# Editing a minibinder against a DUF3805 domain-containing protein

Target, a DUF3805 domain-containing protein from Alcanivoracaceae (possibly a single domain of it): MSDFNEIGWSLDVPEGWDAEDMDDVALFSNPDGVGVLQVAGMEKDVPVTPEDLDMLAEEQLAAGLRAERVIVGDFRGISFVQRSDEEFWQFWYLAADRLALVITYSCADEDRNEEIEQVREMIGSLALEQ

Starting binder, a helical design of 72 residues: HELSRRERELEEFVGEFPEHAAQIIARQFFPQFRFLYGLKEPDDMPDEIWEEFVRYSEEKVKEIMEYIHRVR

Folding the sequences together gives this model.
């Protein structure tokens, strides 16, 4: 495990995973793996509310997808799984104090169980940074 | 359920992209722009901010898809 640090947040990167910082978004993948994890941070000048997270996820909520309430590391919010015949997606809309995170993991649907435990480990290591 | 003007424009815009890129634009970038600019409804987005969103999306999704192509 190694740390990946961004302004406002961090997470632990498992052995074998690469991290790419594209300014507005961080990307994580294992070259021998199957999917890509994306993390984007946004800061408000006031605390992020549950209503803010609902707005971020309004398309999924309007489509009737079931939100799972989650607490992961220093963050809490909602998560959605979207599957098709071809792709597996999981979305997280999270908040801690004034910071909101939009997180996506995607891979081929047939591969959805290949590395998901490592993804859960990464998400579970999320920390609010100063 | 009837789409607003901006929702129809978003649907048209993302339809020009492969499904993976379209999902990123629709599920991540569009709501992020509404969040950052405090736009409670899709139709609250002024044309200037919409154009910024389009430019950002085209550039950033290209970078992301290039990354995905390299690692997959």
């Amino acid at each position: 495990m190694s740390d990946f640090n961004e302004i406002g947040w961090s997470l632990d990167v498992p052995e074998g995973w690469d991290a790419e910082d594209m300014d507005d978004v961080a990307l994580f993948s294992n070259p021998d793996g199957v999917g890509v994890l994306q993390v984007a941070g946004m800061e408000k000048d006031v605390p992020v509310t549950p209503e803010d997270l609902d707005m971020l996820a309004e398309e999924q909520l309007a489509a009737g997808l079931r939100a799972e309430r989650v607490i992961v590391g220093d963050f809490r919010g909602i998560s959605f799984v979207q599957r098709s015949d071809e792709e597996f997606w999981q979305f997280w809309y999270l908040a801690a104090d004034r910071l909101a995170l939009v997180i996506t993991y995607s891979c081929a649907d047939e591969d959805r169980n290949e590395e998901i435990e490592q993804v859960r480990e990464m998400i579970g290591s999320l920390a609010l940074e100063q | 359920h009837e789409l607003s003007r901006r929702e129809r424009e978003l649907e048209e815009f993302v339809g020009e992209f492969p499904e993976h890129a379209a999902q990123i634009i629709a599920r991540q970038f569009f709501p992020q722009f509404r969040f950052l600019y405090g736009l409670k409804e899709p139709d609250d987005m002024p044309d200037e901010i919409w154009e910024e969103f389009v430019r950002y999306s085209e550039e950033k999704v290209k970078e992301i898809m290039e990354y995905i192509h390299r690692v997959r």

The site spanned a sheet and a neighbouring helix of the target. Its strands offered nonpolar side chains, including Met22, Leu27, Val36, Met42, Trp89 and Val102, among acidic ones such as Glu20 and Glu87, with Asp24 in a loop. The helix contributed Met55, Leu56, Glu58 and Glu59. The binder met this surface mainly through its second and third helices.

All structures and binding effects here were computed by a model, and none was measured. Each step applied edits to the best design so far and was compared with it.

## Step 1: E63D/Y67I

E63D/Y67I underperformed in silico, so the starting design stayed. In the binder's third helix, Tyr67 had lain against target Glu20, Met22, Leu27 and Ser29, hydrogen bonding to the serine. Isoleucine, shorter and without a hydroxyl, kept only Glu20 and Leu27. Binder Asp63 packed against Met22, which the glutamate had only grazed, but this apparently did not compensate.

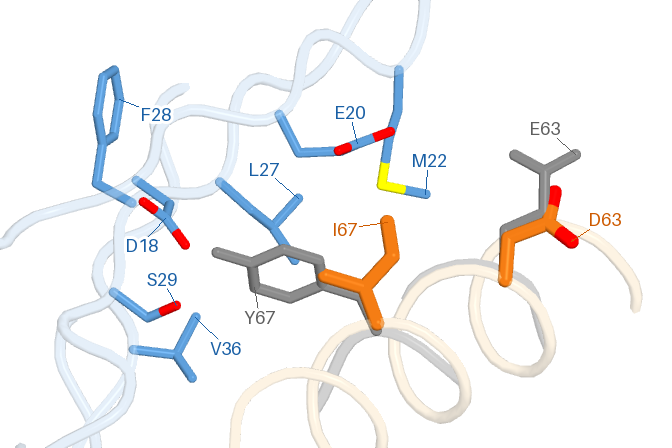
Y67I and E63D near target Glu20, Met22, Leu27 and Ser29, with old side chains in gray, new ones in orange and target residues in blue. In every panel, a dashed line is a polar contact in that particular model; a bond that most other predictions lack is treated as absent in the text.

## Step 2: Y56R/E63L

Y56R/E63L was predicted to bind more weakly and was dropped. Binder Tyr56, in the third helix, had both packed against and hydrogen bonded to target Asp24. Arginine substituted a salt bridge, while binder Lys60 turned to Asp24 and lost its hydrogen bond to the Met22 backbone. Leu63 hardly reached the target. An exposed ion pair may have been a poor trade for the ring's fit.

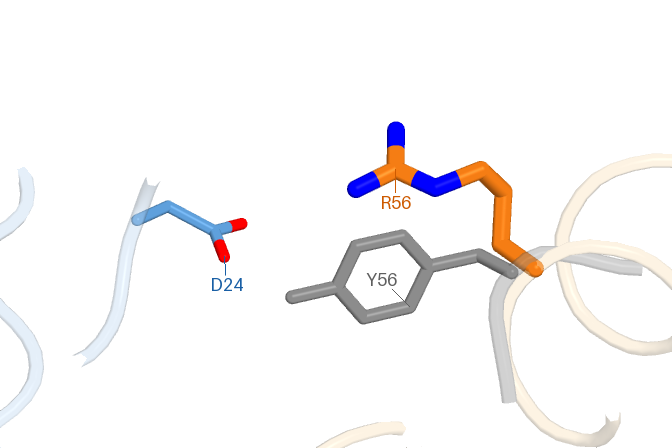
Y56R beside target Asp24.

## Step 3: E16R/H20N

E16R/H20N outperformed the starting design in silico and became the best design so far. Binder position 16, in the first helix, had no lasting target contact either way. In the second helix, Asn20 still packed against target Trp89 but gave up the histidine's hydrogen bonds to Glu87 and Ser106. Binder Arg72 gained a salt bridge to Glu87. That pairing, or a more positive charge facing an acidic target, may have helped, though neither edit was tested alone.

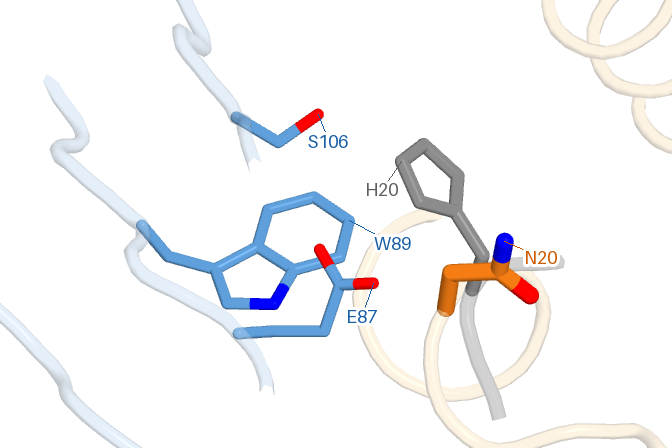
H20N with target Glu87, Trp89 and Ser106.

## Step 4: F33W/E41K

F33W/E41K was predicted to be severely damaging and was discarded. The model could not place the variant reliably, so no new contacts could be read. Binder Phe33, in the second helix, had made no persistent target contact, and loop residue Glu41 had sat near target Glu58. Lysine might have been expected to relieve that repulsion, so the old contacts did not explain the result.

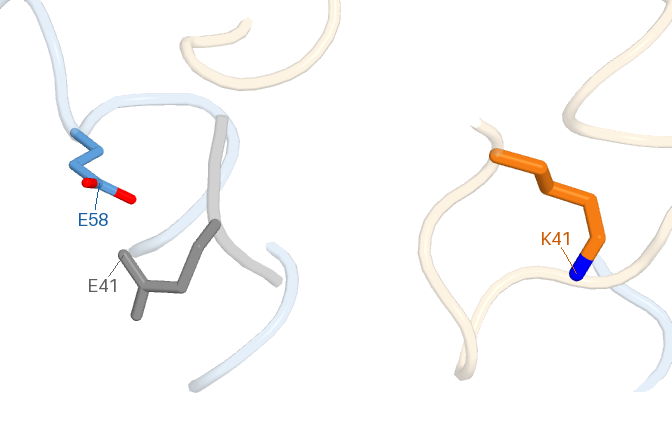
E41K near target Glu58, with the variant overlaid on the earlier design's pose.

## Step 5: Q28F/E63H

Q28F/E63H underperformed in silico and was not kept. Binder Gln28, in the second helix, had touched target Val102. Phenylalanine spread across the sheet, adding Val25, Gln38, Ala40 and Thr104 among others, while His63 only skimmed Met22. However, binder Ile64 lost Val25, and Arg72 lost Val36 and its Glu87 salt bridge. The ring may have gained its contacts by displacing the third helix.

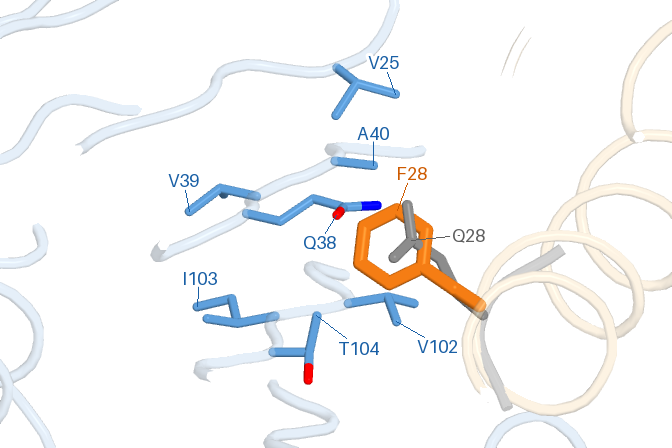
Q28F among target Val25, Gln38, Ala40, Val102 and Thr104.

## Step 6: R34M/K40W

The prediction for R34M/K40W was weaker binding, and the pair was set aside. In the binder's second helix, Arg34 had rested on target Met55 and formed a salt bridge with Glu58. Methionine kept neither contact. Trp40, in the following loop, packed against Met55, but both edits removed a positive charge near an acidic helix, a plausible cost.

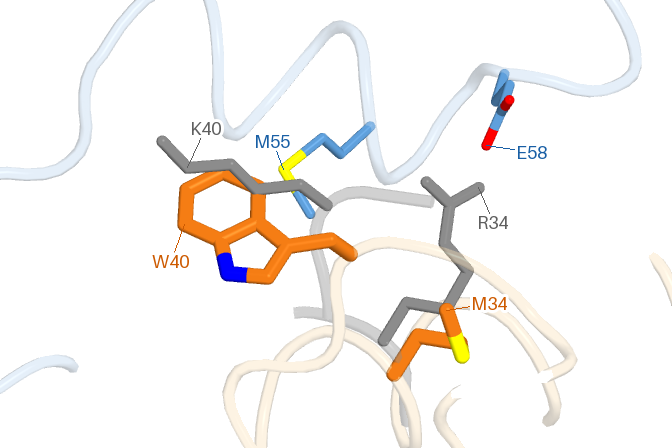
R34M and K40W with target Met55 and Glu58.

## Step 7: Q23E/I64E

Q23E/I64E underperformed badly in silico and was rejected, with no trustworthy bound structure. Binder Gln23, in the second helix, had hydrogen bonded to target Gln82 and leaned on Trp89. Ile64, in the third, had packed against target Val25. Putting carboxylates against nonpolar patches of an already acidic protein probably carried both desolvation and repulsion penalties.

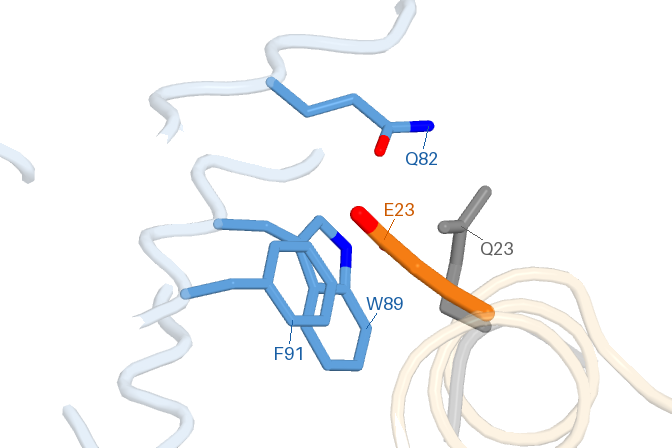
Q23E near target Gln82, Trp89 and Phe91, with the variant superimposed on the earlier design's pose.

## Step 8: F35Y/Y67F

F35Y/Y67F was predicted to bind much more weakly and was dropped. Binder Phe35, in the second helix, had filled a pocket lined by target Met42, Lys44, Val48, Asp52, Met55, Leu56 and Ala100. Tyrosine lost Val48 and Ala100, suggesting that its hydroxyl fitted poorly there. Binder Phe67 touched target Phe28 but lost Met22, Val36 and the Ser29 hydrogen bond. Either change could have been responsible.

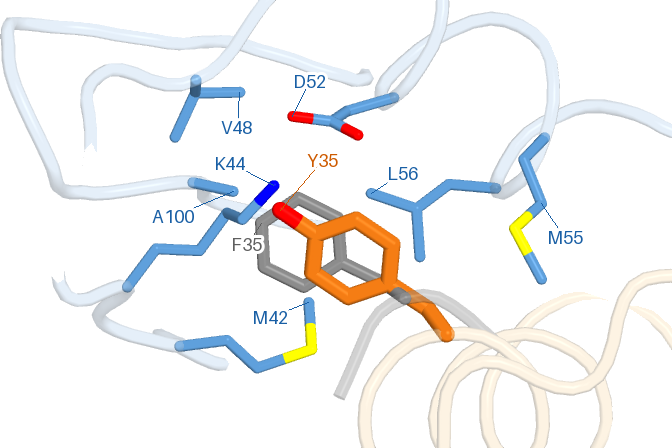
F35Y among target Met42, Val48, Met55, Leu56 and Ala100.

## Step 9: E19L/P42G

E19L/P42G proved strongly damaging in the predictions and was not retained. Both edits lay in binder loops. Glu19 had hydrogen bonded to target Ser84, whereas leucine merely brushed Glu87. Pro42 had grazed target Glu58, and glycine made no stable contact. Binder Arg34 and Phe35 also both lost target Met55, perhaps because a flexible glycine loosened the loop following their helix.

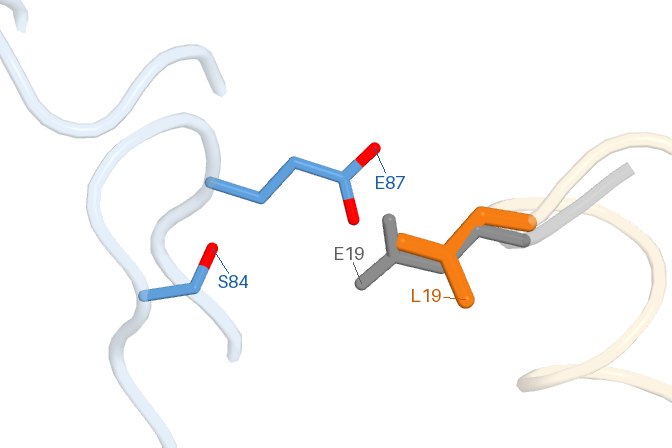
E19L with target Ser84 and Glu87.

## Step 10: K60R/Y67K

K60R/Y67K fell far short of the best design so far in silico and was discarded. Binder Arg60 preserved the hydrogen bond to the target's Met22 backbone, adding packing there and a salt bridge to Asp24. Lys67 paired with target Glu20 and kept Leu27, but abandoned Met22, Ser29 and Val36. The new salt bridges apparently could not replace a broad aromatic face.

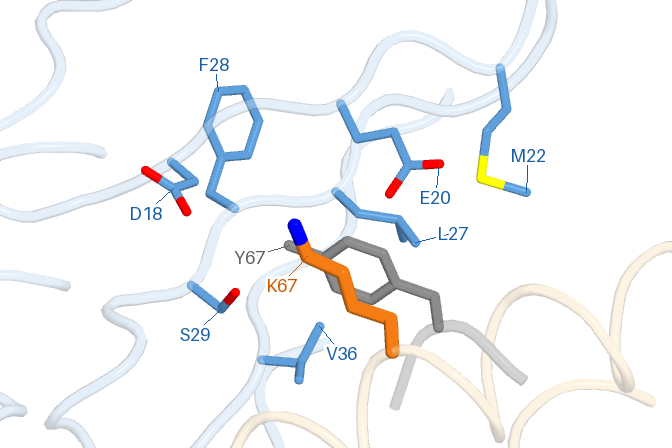
Y67K near target Glu20, Met22, Leu27, Ser29 and Val36.

## Step 11: I64W/Y67R

Much weaker binding was predicted for I64W/Y67R, so it was not carried forward. Binder Trp64 packed against target Leu27 instead of Val25. Arg67 formed a salt bridge with target Glu20 and touched Leu27, but lost Met22, Ser29 and Val36. Every replacement of Tyr67 had now removed the Ser29 hydrogen bond and Met22 contact, suggesting that ring and hydroxyl both mattered, although each came with another edit.

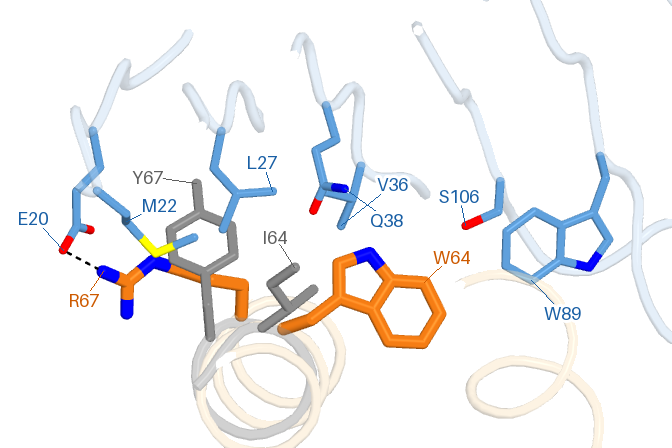
I64W and Y67R near target Glu20, Met22, Leu27 and Val36.

## Step 12: Q28L/L39F

Q28L/L39F was predicted to be damaging and was left behind. Binder Leu28 kept target Val102 and added Ala40, while loop position 39 remained at the fringe of Met55. In the binder's third helix, Ile64 moved from target Val25 to Leu27, Tyr67 lost Val36 and Val71 lost Ser29. As in step 5, a hydrophobic residue at 28 may have disturbed the neighbouring helix.

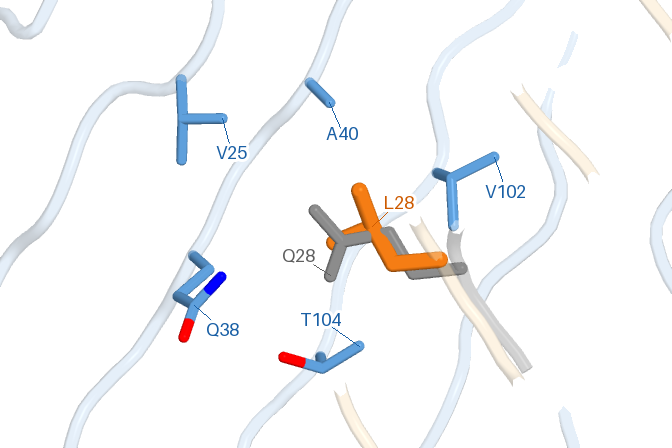
Q28L among target Val25, Gln38, Ala40, Val102 and Thr104.

## Step 13: F30Q/E41I

F30Q/E41I underperformed by a wide margin in silico and was rejected. Binder position 30, in the second helix, made no consistent target contact before or after. Ile41 made none either, and removed a negative charge near target Glu58. Binder Arg72 lost its Glu87 salt bridge, but the contacts hardly explained so large a drop. Phe30 may have supported the binder's own fold.

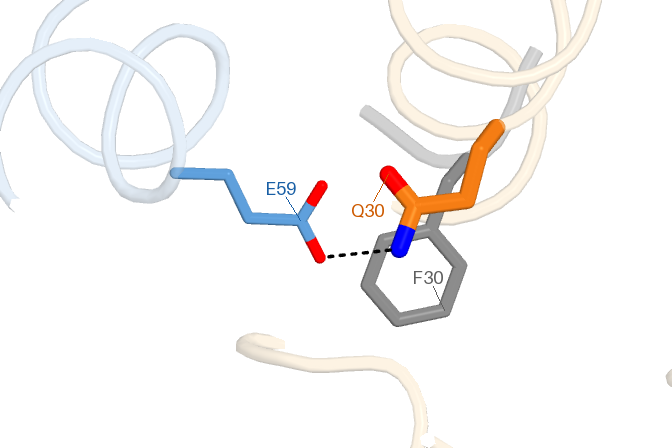
F30Q near target Glu59.

## Step 14: R27L/F35D

R27L/F35D was predicted to be highly damaging and was dropped, as no dependable binding arrangement emerged. Binder Arg27, in the second helix, had formed a salt bridge with target Glu59, packed against Gln60 and Phe91, and made a backbone hydrogen bond with Tyr93. Leucine could not supply that charge, and Asp35 offered a carboxylate to a largely nonpolar pocket beside target Asp52. Both changes were plausible causes.

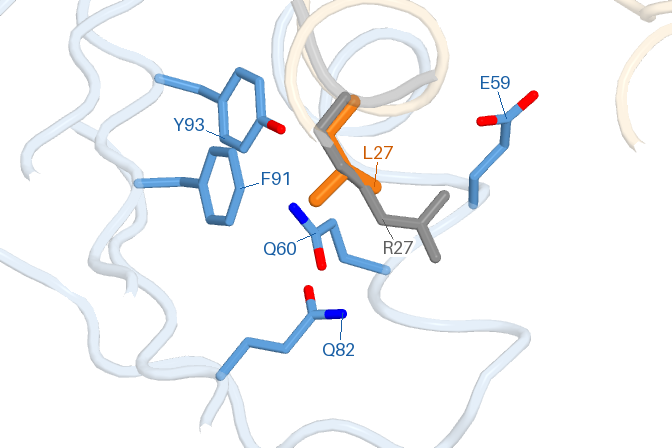
R27L near target Glu59, Gln60, Phe91 and Tyr93, with the variant placed on the earlier design's pose.

## Step 15: F30E/Y56F

With F30E/Y56F, the binder was predicted to bind more weakly, and the best design so far stood. Binder Phe56 still packed against target Asp24 but had no hydroxyl to hydrogen bond with it. Glu30 found no lasting partner and added negative charge, while binder Arg72 lost Val36 and Glu87. Together with step 2, this hinted that Asp24 favored tyrosine's combination of ring and donor.

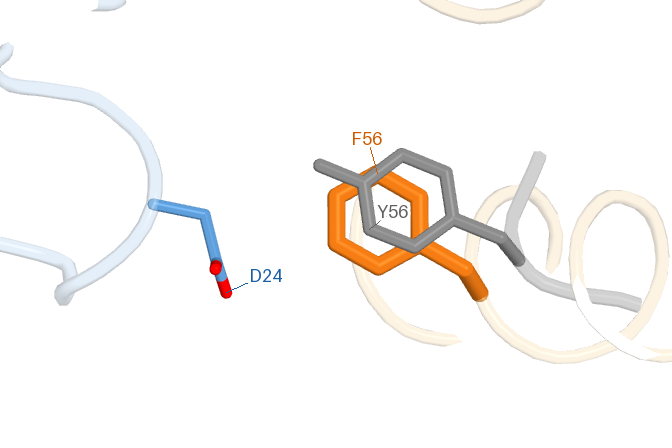
Y56F beside target Asp24.

## Step 16: P31A/F33W

P31A/F33W was predicted to bind much more tightly and became the best design so far. In the binder's second helix, Ala31 packed against target Leu56 as proline had, and Trp33 stayed without a steady target contact. Along that helix, Asn20 gained a hydrogen bond to target Glu87, Ala21 took over Trp89 packing from Asn20 and Gln23, and Ile24 reached Phe91.

Replacing proline restores a backbone hydrogen bond donor, which may have let the helix settle better. F33W had also appeared in step 4, so its partner edit evidently mattered, but neither result isolated the tryptophan's contribution.

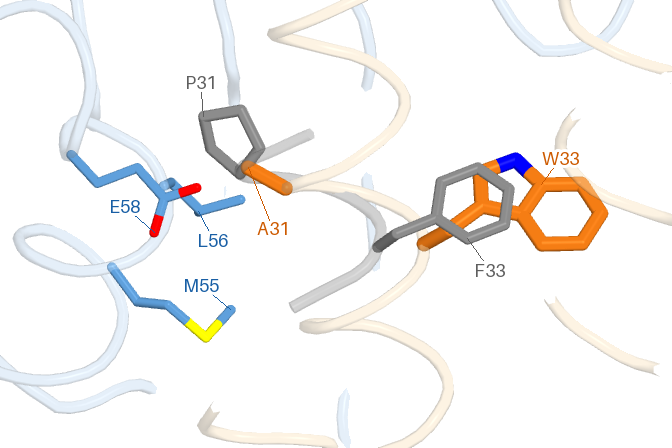
P31A and F33W near target Met55, Leu56 and Glu58.

## The resulting design

The overall best carried E16R/H20N/P31A/F33W. It far outperformed the start in silico, with a confidently modelled interface.

Final sequence: HELSRRERELEEFVGRFPENAAQIIARQFFAQWRFLYGLKEPDDMPDEIWEEFVRYSEEKVKEIMEYIHRVR

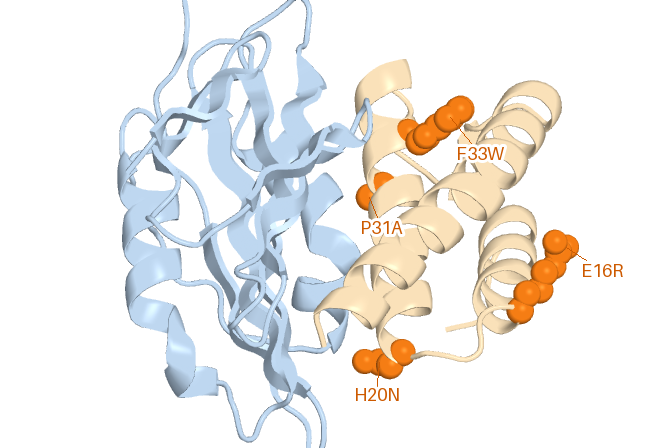
The whole final complex, with the target in pale blue, the binder in pale orange and side chains that differ from the start as orange spheres.

## What this target wants

Because edits came in pairs, these preferences are inferences. The predictions favor aromatic anchors: binder Phe35 in the pocket around target Met42, Val48 and Leu56, and Tyr67 across Met22, Leu27 and Val36 with its hydroxyl on Ser29. They also favor Tyr56 on target Asp24. Around these, binder Ala21 and Ile24 supply nonpolar cover for target Trp89, and Ile68 and Val71 for Val36.

At the acidic rim, the favored design places binder Arg27 by target Glu59, Arg34 by Glu58, and Asn20 and Arg72 by Glu87, with Lys60 bonding to the Met22 backbone. Within the second helix, the predictions favor Ala31 together with Trp33.

They argue against trading the tyrosines for salt bridges, putting acids on nonpolar patches, and placing large hydrophobic residues at binder position 28. Binder Phe30, Glu41 and Pro42 also look best left alone, since every variant that changed them underperformed in silico despite their sparse contact with the target.